Notebook: nanobody variants against a bacterial nucleotidyltransferase domain

The target was a nucleotidyltransferase domain-containing protein from an Actinomycetes bacterium; the binder was a nanobody.

Target sequence: MAVREKYRGIARLPADWRERLTELPSVCAEHGVDLLYLFGSAARMLEGEGIPEDLDLAYVAAPRSDFFGFAQALSRVLRSDRVDLVDLDAASPVFAFEVVRTGRLLYRRSVERENAFELALTGRYRDEVVRLRRWAGWRTGGERCGPA

Starting nanobody sequence: QVQLVESGGGLVQAGGSLRLSCAVSGRTAVNNARGWFRQAPGKEREFVATIQWIVGKTLYADSVKGRFTISRDTAKNMVFLQMNSLKIEDTALYYCAVNEGAGRLRPMRPEDDDYWGQGTQVTVSS

Predicted starting complex, target first:
């Protein structure tokens, strides 16, 4: 019998998980979190029916945030340990861009904060894509353009 | 960026009905509260009704409870206010508002709301 390795032996998410999402803005404000996104399967079924295997959450915090304190508060409010939490400032630009593009914004402290983050992320993403193409071109072309 | 546009106001006789609409354009946090306020001439803006966007739970001011119904269409990003059994004292400019910081179902406060529409006039005649 196949079992999800990560969540083996952990109770499934509660049936009222959608309602519990309405409590997350308060948790964000209390923990200095400026932006919160829901992504993955839960984001895709948010307006529909069913219970996802887990909640994939991604956040942007002000400096001096406490990741473990925030994660604990989320698990308490959601009444589940089936919560994956990602710091978008620590994530790769490619992954963070995908979360912003395909995910659902659950909380923002302000439009200005969201715009600033997403503008900066677009720049990081563009720079990363350029770097990956240069690296791939260097490998496939067999020749390196001058020293940098 | 985020814009709210109310419609559906007008002149109606006491006892009549009107339906207000609020179209929201631009990106909002899906975990928001939306609601209606009203302001009669010379009075403070007062809370009328709110709806939690994800779960659809509602809350009403005591003065409109049983007569007004707030609802939403998530696909069209719209919020509505059905007003029945209208009274002369319901005459006011009605505003749509969005509060992206609402974690609990409670009356929205004007100072807490992030976005406002221009308002639509409702006038109830005898």
């Amino acid at each position: 019998m196949a079992v999800r390795e990560k969540y083996r032996g952990i109770a499934r998410l509660p049936a009222d998980w959608r309602e519990r999402l309405t409590e997350l803005p308060s948790v964000c404000a209390e923990h200095g979190v400026d932006l919160l996104y829901l992504f993955g399967s839960a984001a895709r079924m948010l307006e529909g029916e069913g219970i996802p295997e887990d909640l994939d959450l991604a956040y942007v915090a002000a400096p001096r945030s406490d990741f473990f304190g925030f994660a604990q508060a989320l698990s308490r409010v959601l009444r589940s340990d089936r919560v994956d939490l990602v710091d978008l400032d620590a994530a790769s630009p490619v992954f963070a861009f995908e979360v912003v593009r395909t995910g659902r914004l659950l909380y923002r402290r302000s439009v200005e904060r969201e715009n600033a983050f997403e503008l900066a992320l677009t720049g990081r993403y563009r720079d990363e894509v350029v770097r990956l193409r240069r690296w791939a071109g260097w490998r496939t072309g067999g020749e390196r353009c001058g020293p940098a | 960026q985020v814009q709210l546009v109310e419609s559906g106001g007008g002149l109606v006789q006491a006892g009549g009905s009107l339906r207000l609409s609020c179209a929201v354009s631009g990106r909002t946090a899906v975990n928001n509260a939306r609601g209606w306020f009203r302001q009669a001439p010379g009075k403070e803006r007062e809370f009328v009704a709110t709806i939690q966007w994800i779960v659809g739970k509602t809350l009403y001011a005591d003065s409109v409870k049983g007569r007004f119904t707030i609802s939403r269409d998530t696909a069209k990003n719209m919020v509505f206010l059905q007003m029945n059994s209208l009274k002369i004292e319901d005459t006011a400019l009605y505003y749509c508002a969005v509060n992206e910081g609402a974690g609990r179902l409670r009356p929205m406060r004007p100072e807490d709301d992030d976005y406002w529409g221009q308002g639509t006039q409702v006038t109830v005649s005898s």

Every structure and every binding outcome below was computed, not measured in the laboratory.

The first variant carried two mutations in the binder's CDR1, Arg27Tyr and Ala29Gly (residues are counted sequentially along the chain). The parent, here the starting nanobody, had no dependable modelled pose, so the contacts of the old residues could not be read. For this variant, the interface with the target was predicted to bind worse. The new residues had no reliable pose either. The pair removed a positive charge and a methyl group, but the contacts did not explain the result. The parent stayed as it was.

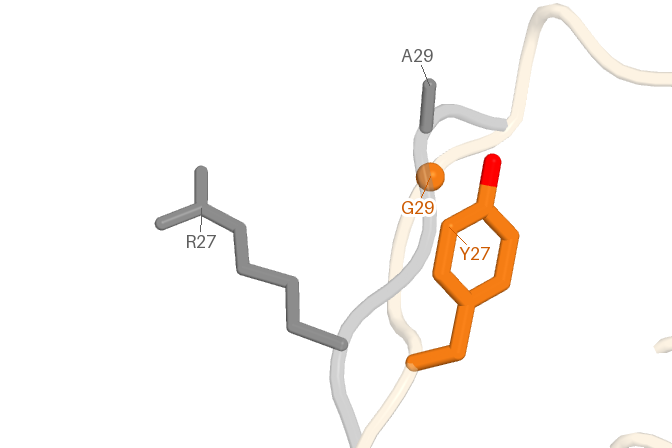
Close-up of Arg27Tyr and Ala29Gly, with the old binder laid onto the new pose, old side chains in gray and new ones in orange; no target residue lies close enough to be drawn. Only one of the repeated predictions is pictured each time, with dashes for its possible hydrogen bonds; a bond that most other predictions lack is treated as absent in the text.

The second variant moved to CDR3 with Glu100Val and Tyr115Trp. Again the parent offered no trustworthy contacts for either residue. The double variant was predicted to show weaker binding than the parent, which was kept. No contacts could be assigned to Val100 or Trp115. Glu100Val erased a negative charge and Tyr115Trp enlarged an aromatic side chain, and nothing here separated their effects.

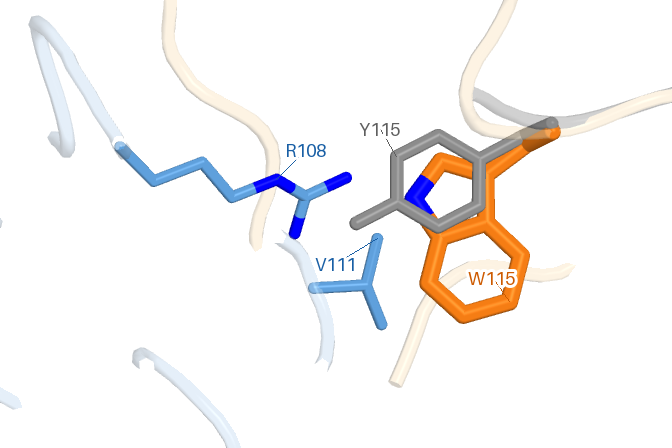
Close-up of Tyr115Trp, with the old binder laid onto the new pose and the target's Arg108 and Val111 drawn.

Next came a single CDR1 mutation, Val30Trp, at a position whose contacts in the parent were still unknown. The variant was predicted to bind the target less avidly than the parent, so Val30 was retained. Trp30 had no reliable placement. The change swapped a small apolar side chain for a large aromatic one, but without a sound pose the cause stayed open.

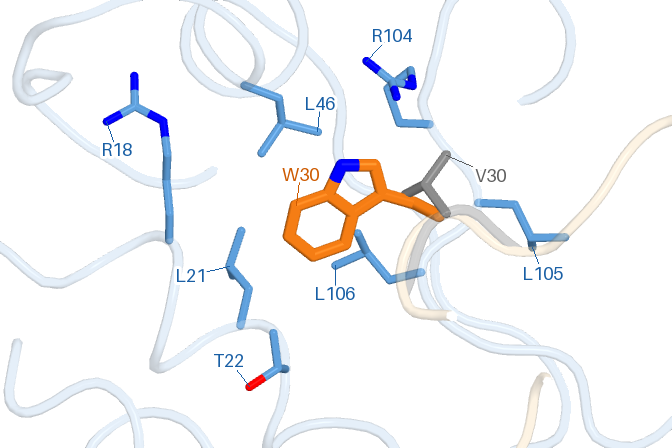
Close-up of Val30Trp, with the target's Arg18, Leu21, Thr22, Leu46, Arg104, Leu105 and Leu106 drawn.

The fourth variant changed the neighboring CDR1 residue, Asn31Val. Asn31 had no readable contacts. Predicted binding after Asn31Val was far better than that of the parent, and the mutation was carried forward. The model now placed Val31 against the target's Thr22, Pro25 and Leu106. A small apolar side chain probably suited this largely apolar patch better than the polar amide of Asn.

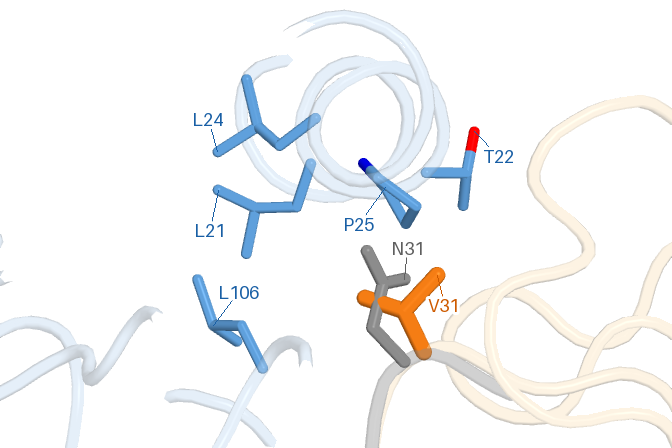
Close-up of Asn31Val, with the target's Leu21, Thr22, Leu24, Pro25 and Leu106 drawn.

With Val31 in place, Val30Trp was tried again, now together with Ile54Leu in CDR2. In the parent, Val30 packed on the target's Leu106 and shared a backbone-to-backbone hydrogen bond with Leu105, while Ile54 packed on Leu21. Logged prediction for the pair: it outperformed the parent, and both mutations were kept. Trp30 held the backbone bond and reached Leu46, Glu47, Arg104 and Leu106; Leu54 touched Leu46 as well as Leu21, and the binder's Val55 gained Thr22. The larger Trp surface may have helped, though the pair was not separated.

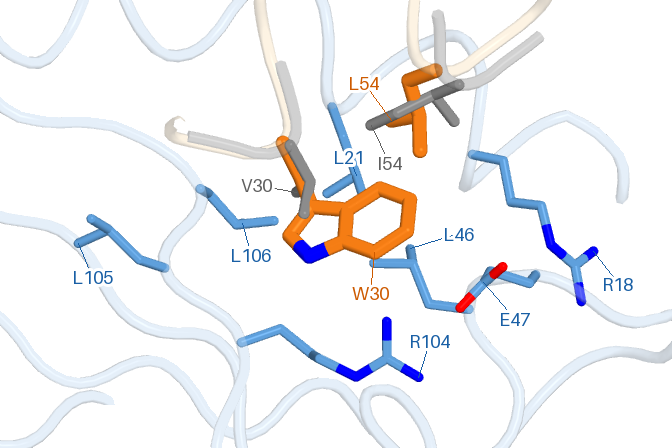
Close-up of Val30Trp and Ile54Leu, with the target's Arg18, Leu21, Leu46, Glu47, Arg104, Leu105 and Leu106 drawn.

The sixth variant combined Ala29Leu with Val31Asn, the latter restoring the original residue. Ala29 had packed on the target's Leu105 and Tyr107; Val31 had packed on Thr22, Pro25 and Leu106 and formed a backbone-to-backbone hydrogen bond with Leu106. As a version of the parent, this was predicted to be a far weaker binder, and it was dropped. Neither new residue had a dependable pose. The return of a polar side chain at 31 likely contributed, but Ala29Leu changed at the same time.

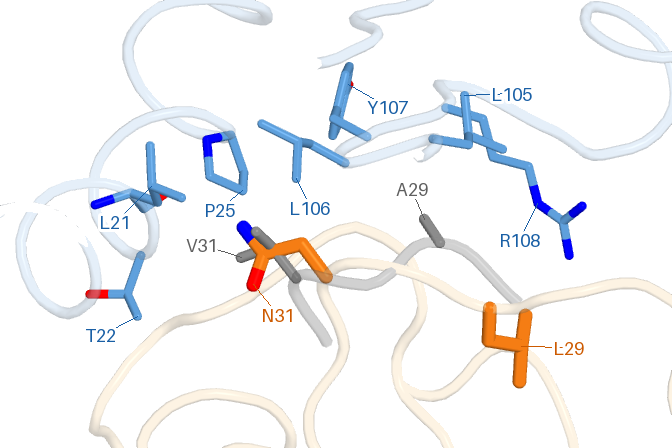
Close-up of Val31Asn and Ala29Leu, with the variant laid onto the earlier design's pose and the target's Leu21, Thr22, Pro25, Leu105, Leu106, Tyr107 and Arg108 drawn.

Val31Ile then tested the same CDR1 site alone, against the same Thr22, Pro25 and Leu106 contacts and the backbone bond to Leu106. For this variant, the interface was predicted to bind far worse, and Val31 stayed. No reliable contacts remained for Ile31. Ile is as apolar as Val but slightly larger, so the site may have had little room to spare.

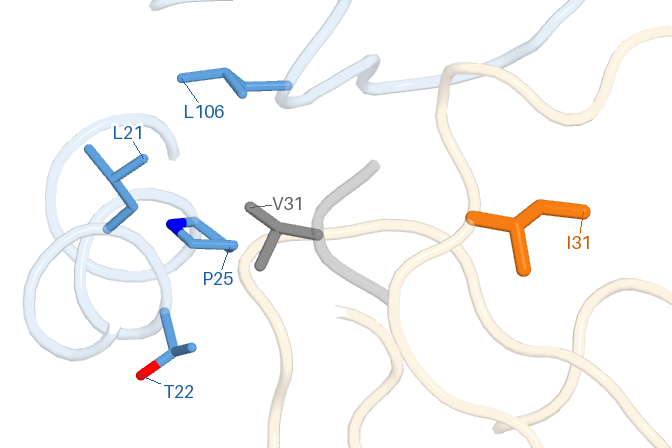
Close-up of Val31Ile, with the variant laid onto the earlier design's pose and the target's Leu21, Thr22, Pro25 and Leu106 drawn.

In CDR3, Gly103Asn replaced a residue that only grazed the target's Thr22 and Pro25. The variant was predicted to show far weaker binding than the parent, and Gly103 was kept. Asn103 merely skimmed Thr22, and the neighboring Arg104 of the binder lost its salt bridge with the target's Glu23. Adding a side chain where Gly had none may have disturbed that charge pair.

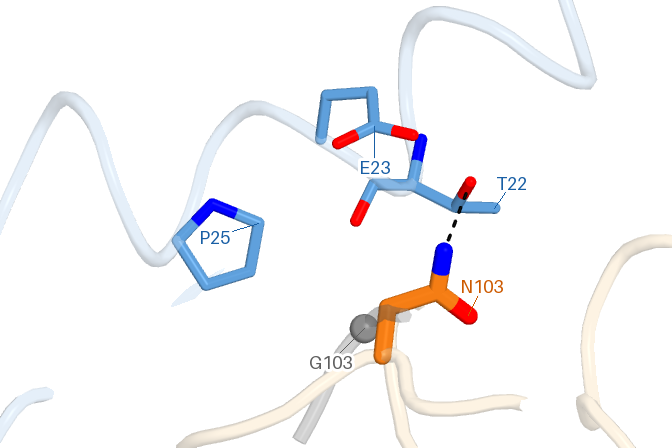
Close-up of Gly103Asn, with the target's Thr22, Glu23 and Pro25 drawn.

Ala29Leu returned, this time with Arg104Ala. Ala29 still packed on the target's Leu105 and Tyr107, and Arg104 both packed on Glu23 and formed a salt bridge with it. The variant was predicted to bind far less avidly than the parent, which was retained. Neither replacement had a trustworthy pose. Ala104 could not supply the positive charge opposite Glu23, a probable part of the loss, but the two mutations could not be told apart.

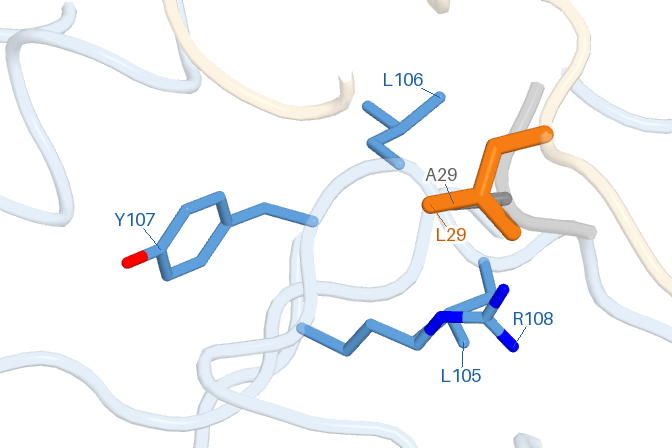
Close-up of Ala29Leu, with the target's Leu105, Leu106, Tyr107 and Arg108 drawn.

Gln52Thr altered a CDR2 residue that made only slight contact with the target's Thr22. Predicted binding after this mutation was far worse than that of the parent, so Gln52 remained. Thr52 had no lasting contact and the pose shifted: Ala29 lost Tyr107, Trp30 lost Leu106, and Val31 lost its backbone bond to Leu106. The shorter Thr side chain may have been unable to replace Gln here.

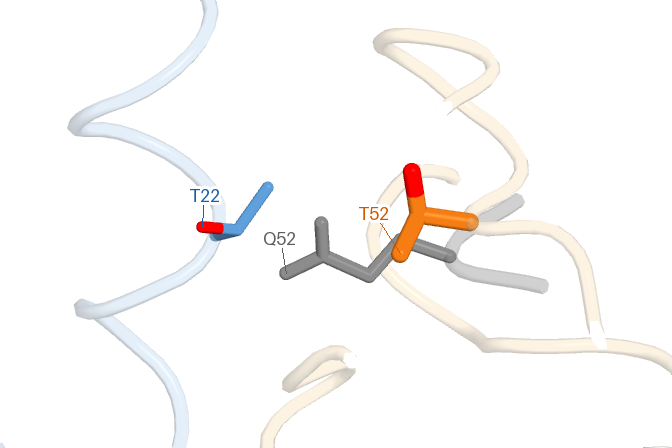
Close-up of Gln52Thr, with the target's Thr22 drawn.

Arg104Tyr was the next variant, a lone CDR3 mutation at the residue paired with the target's Glu23. Logged prediction: it underperformed the parent, and Arg104 was kept. Tyr104 only brushed Ser26, and the salt bridge was gone. Tyr is normally uncharged and could not replace that pairing, which likely explains at least some of the loss.

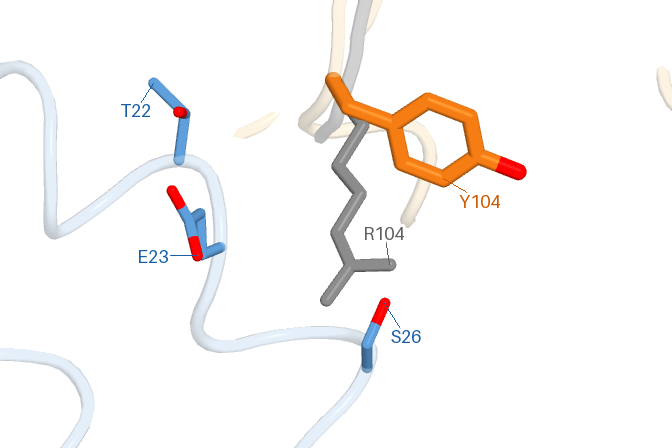
Close-up of Arg104Tyr, with the target's Thr22, Glu23 and Ser26 drawn.

Glu100Lys reversed a charge in CDR3. Glu100 had packed on the target's Arg108 and formed a salt bridge with it. As a version of the parent, the variant was predicted to be a far weaker binder, and it was not kept. Lys100 had no dependable pose. Two positive charges would be expected to repel each other, which plausibly accounts for the drop.

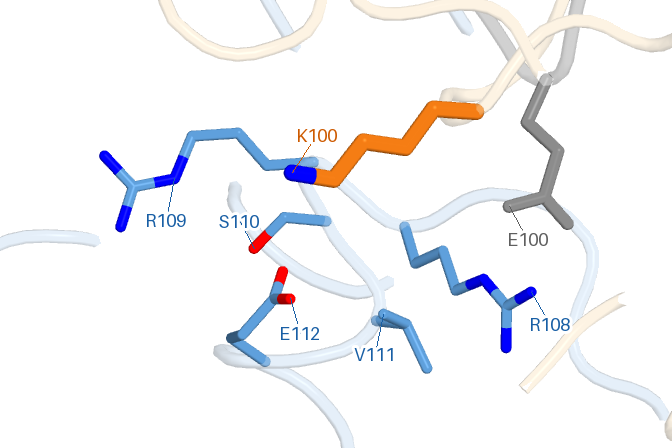
Close-up of Glu100Lys, with the variant laid onto the earlier design's pose and the target's Arg108, Arg109, Ser110, Val111 and Glu112 drawn.

Another pair followed, Ala29Val in CDR1 and Tyr115Ile in CDR3. Ala29 packed on the target's Leu105 and Tyr107, and Tyr115 lightly touched Arg108 and Val111. For this variant, the interface was predicted to bind worse, and the parent stood. Val29 actually covered more, reaching Leu105, Leu106, Tyr107 and Arg108. Arg27 gained Leu105 and Val31 gained Leu21, but Trp30 lost Leu106 and Ile115 had no steady contact. Loss of the aromatic Tyr may have mattered, but the contacts did not settle it.

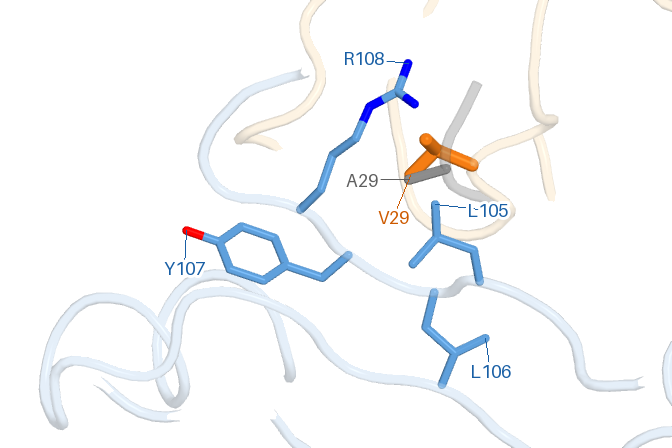
Close-up of Ala29Val, with the target's Leu105, Leu106, Tyr107 and Arg108 drawn.

Two CDR2 mutations came next, Gln52Ser and Val55Trp. Gln52 grazed the target's Thr22, while Val55 packed on Arg18, Glu19 and Thr22. The variant was predicted to show far weaker binding than the parent, and neither mutation was retained. Both new residues lacked a reliable pose. Trp is much bulkier than Val and may not have fitted, though Gln52Ser could equally have contributed.

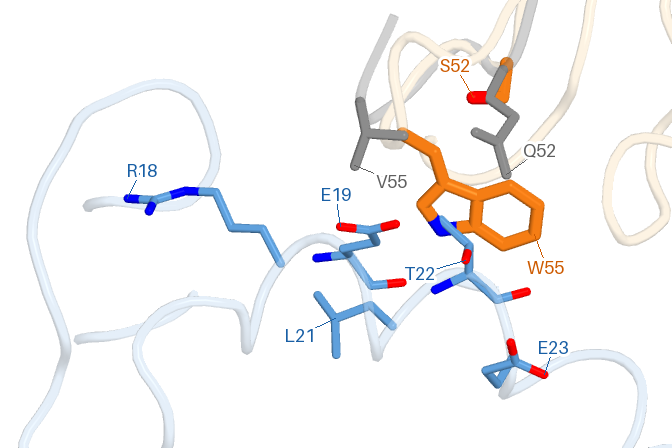
Close-up of Val55Trp and Gln52Ser, with the variant laid onto the earlier design's pose and the target's Arg18, Glu19, Leu21, Thr22 and Glu23 drawn.

Ala29Pro was then paired with Arg109Ser in CDR3. Ala29 packed on the target's Leu105 and Tyr107; Arg109 had no steady contact. The variant was predicted to bind more avidly than the parent, and both mutations were carried forward. Pro29 packed on Leu105, Leu106, Tyr107 and Arg108, Trp30 gave up Leu106, and Ser109 stayed without steady contact. Pro offers more apolar surface than Ala, a possible benefit, but Val29 had reached the same four residues in a pair predicted to be weaker, so contact alone was not a full explanation.

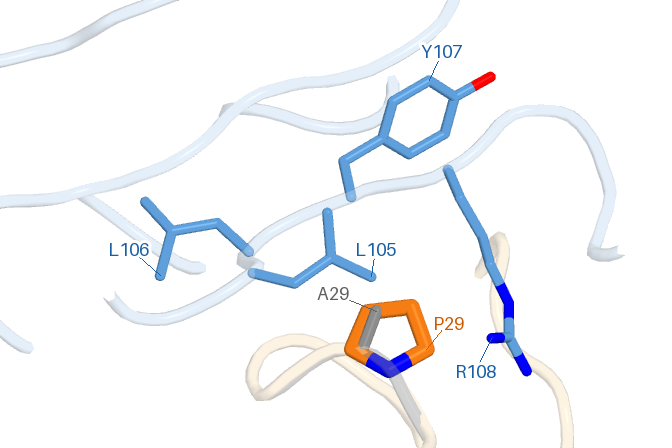
Close-up of Ala29Pro, with the target's Leu105, Leu106, Tyr107 and Arg108 drawn.

On this new parent, Leu54Met was combined with Tyr115Ile. Leu54 packed on the target's Leu21 and Leu46, and Tyr115 faintly touched Arg108 and Val111. Predicted binding was far worse than that of the parent, which was kept. Met54 packed on Glu47 instead, and Ile115 had no steady contact. Trp30 gained Leu21, Leu106 and a hydrogen bond to Glu47 but lost its packing on Glu47 and Arg104; Val55 lost Arg18. Exchanging two apolar partners for a charged one probably did not suit Met, though the mutations were not separated.

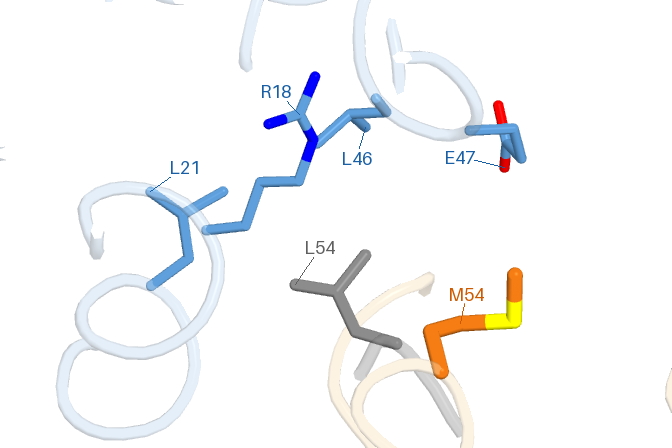
Close-up of Leu54Met, with the target's Arg18, Leu21, Leu46 and Glu47 drawn.

Arg27Asp and Arg104Tyr were made together. Arg27 formed salt bridges with the target's Glu114 and Glu118, and its backbone hydrogen-bonded to Arg108. Arg104 now only skimmed Thr22 and Glu23. Logged prediction: the pair fell far short of the parent, and both Arg residues stayed. Asp27 kept the backbone bond but lost the salt bridges; Tyr104 grazed Thr22, Gln52 packed on Thr22, and Glu100 no longer packed on Arg108. A negative charge facing two Glu residues was likely unfavorable, though Arg104Tyr may have added to the loss.

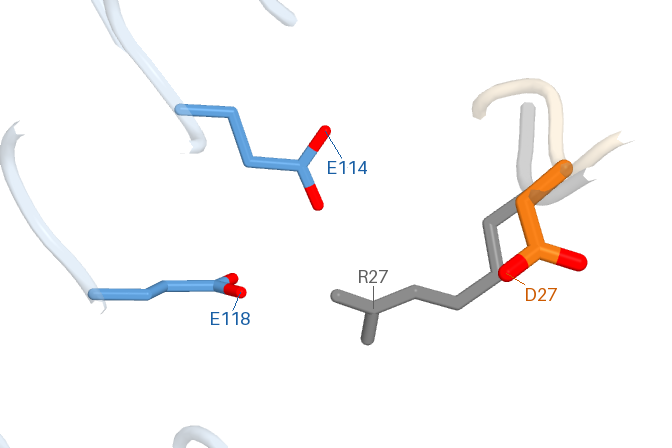
Close-up of Arg27Asp, with the target's Glu114 and Glu118 drawn.

Gly101Thr returned to CDR3, where Gly101 had only slight contact with the target's Pro25. As a version of the parent, it was predicted to be an equally effective binder, and the parent was left unchanged. Thr101 packed on Tyr107 instead. The added contact apparently brought no net gain.

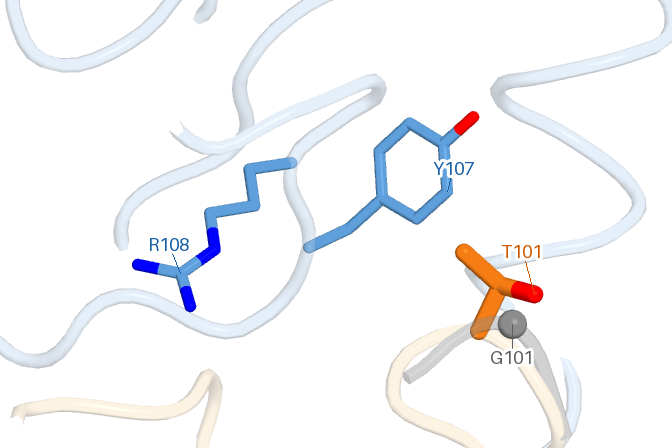
Close-up of Gly101Thr, with the target's Tyr107 and Arg108 drawn.

The best design overall was therefore the parent from the Ala29Pro and Arg109Ser step, carrying Ala29Pro, Val30Trp, Asn31Val, Ile54Leu and Arg109Ser. It was predicted to bind far better than the starting nanobody.

Final nanobody sequence: QVQLVESGGGLVQAGGSLRLSCAVSGRTPWVNARGWFRQAPGKEREFVATIQWLVGKTLYADSVKGRFTISRDTAKNMVFLQMNSLKIEDTALYYCAVNEGAGRLRPMSPEDDDYWGQGTQVTVSS

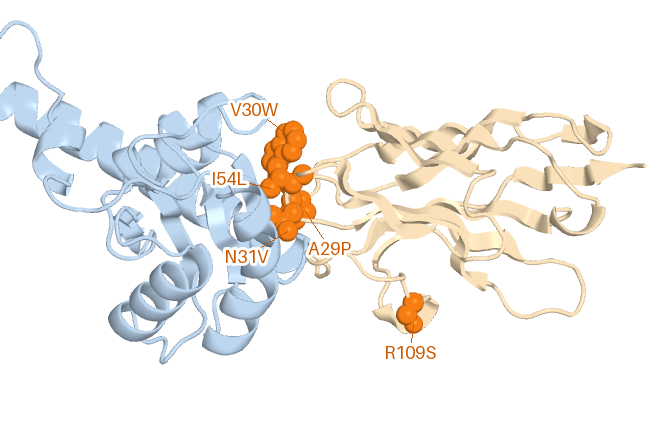
The whole final complex, with the target in pale blue, the binder in pale orange, and the side chains that differ from the start as orange spheres.

Taken together, the predictions favor a binder that sets a compact apolar CDR1 against the target's Leu105, Leu106 and Tyr107. Position 31 gave the clearest lesson: Val was favored, while polar Asn and slightly larger Ile were not. Trp30 and Leu54 were favored as a pair on top of Val31; Trp30 alone, before Val31, was not. Pro29 was favored alongside Ser109, whereas Gly, Leu and Val at 29 appeared only in losing pairs. Val55 packed beside Thr22, and its one replacement, Trp, lost in a pair.

Charge should be matched. A negative residue at 100 suits the target's Arg108, and Lys there was strongly disfavored. Arg27 suits Glu114 and Glu118, with the doubt that its replacements were always paired. Arg104 is best kept, since Tyr alone was predicted to weaken binding. Lys57, which formed a salt bridge with Glu19, and Thr74, which hydrogen-bonded to Glu47, were never varied.

Light contact did not mean freedom to change: Gly103Asn and Gln52Thr each cost a great deal in the predictions, while Gly101Thr cost nothing noticeable. Tyr115 is safest left alone, although its replacements were never tested singly.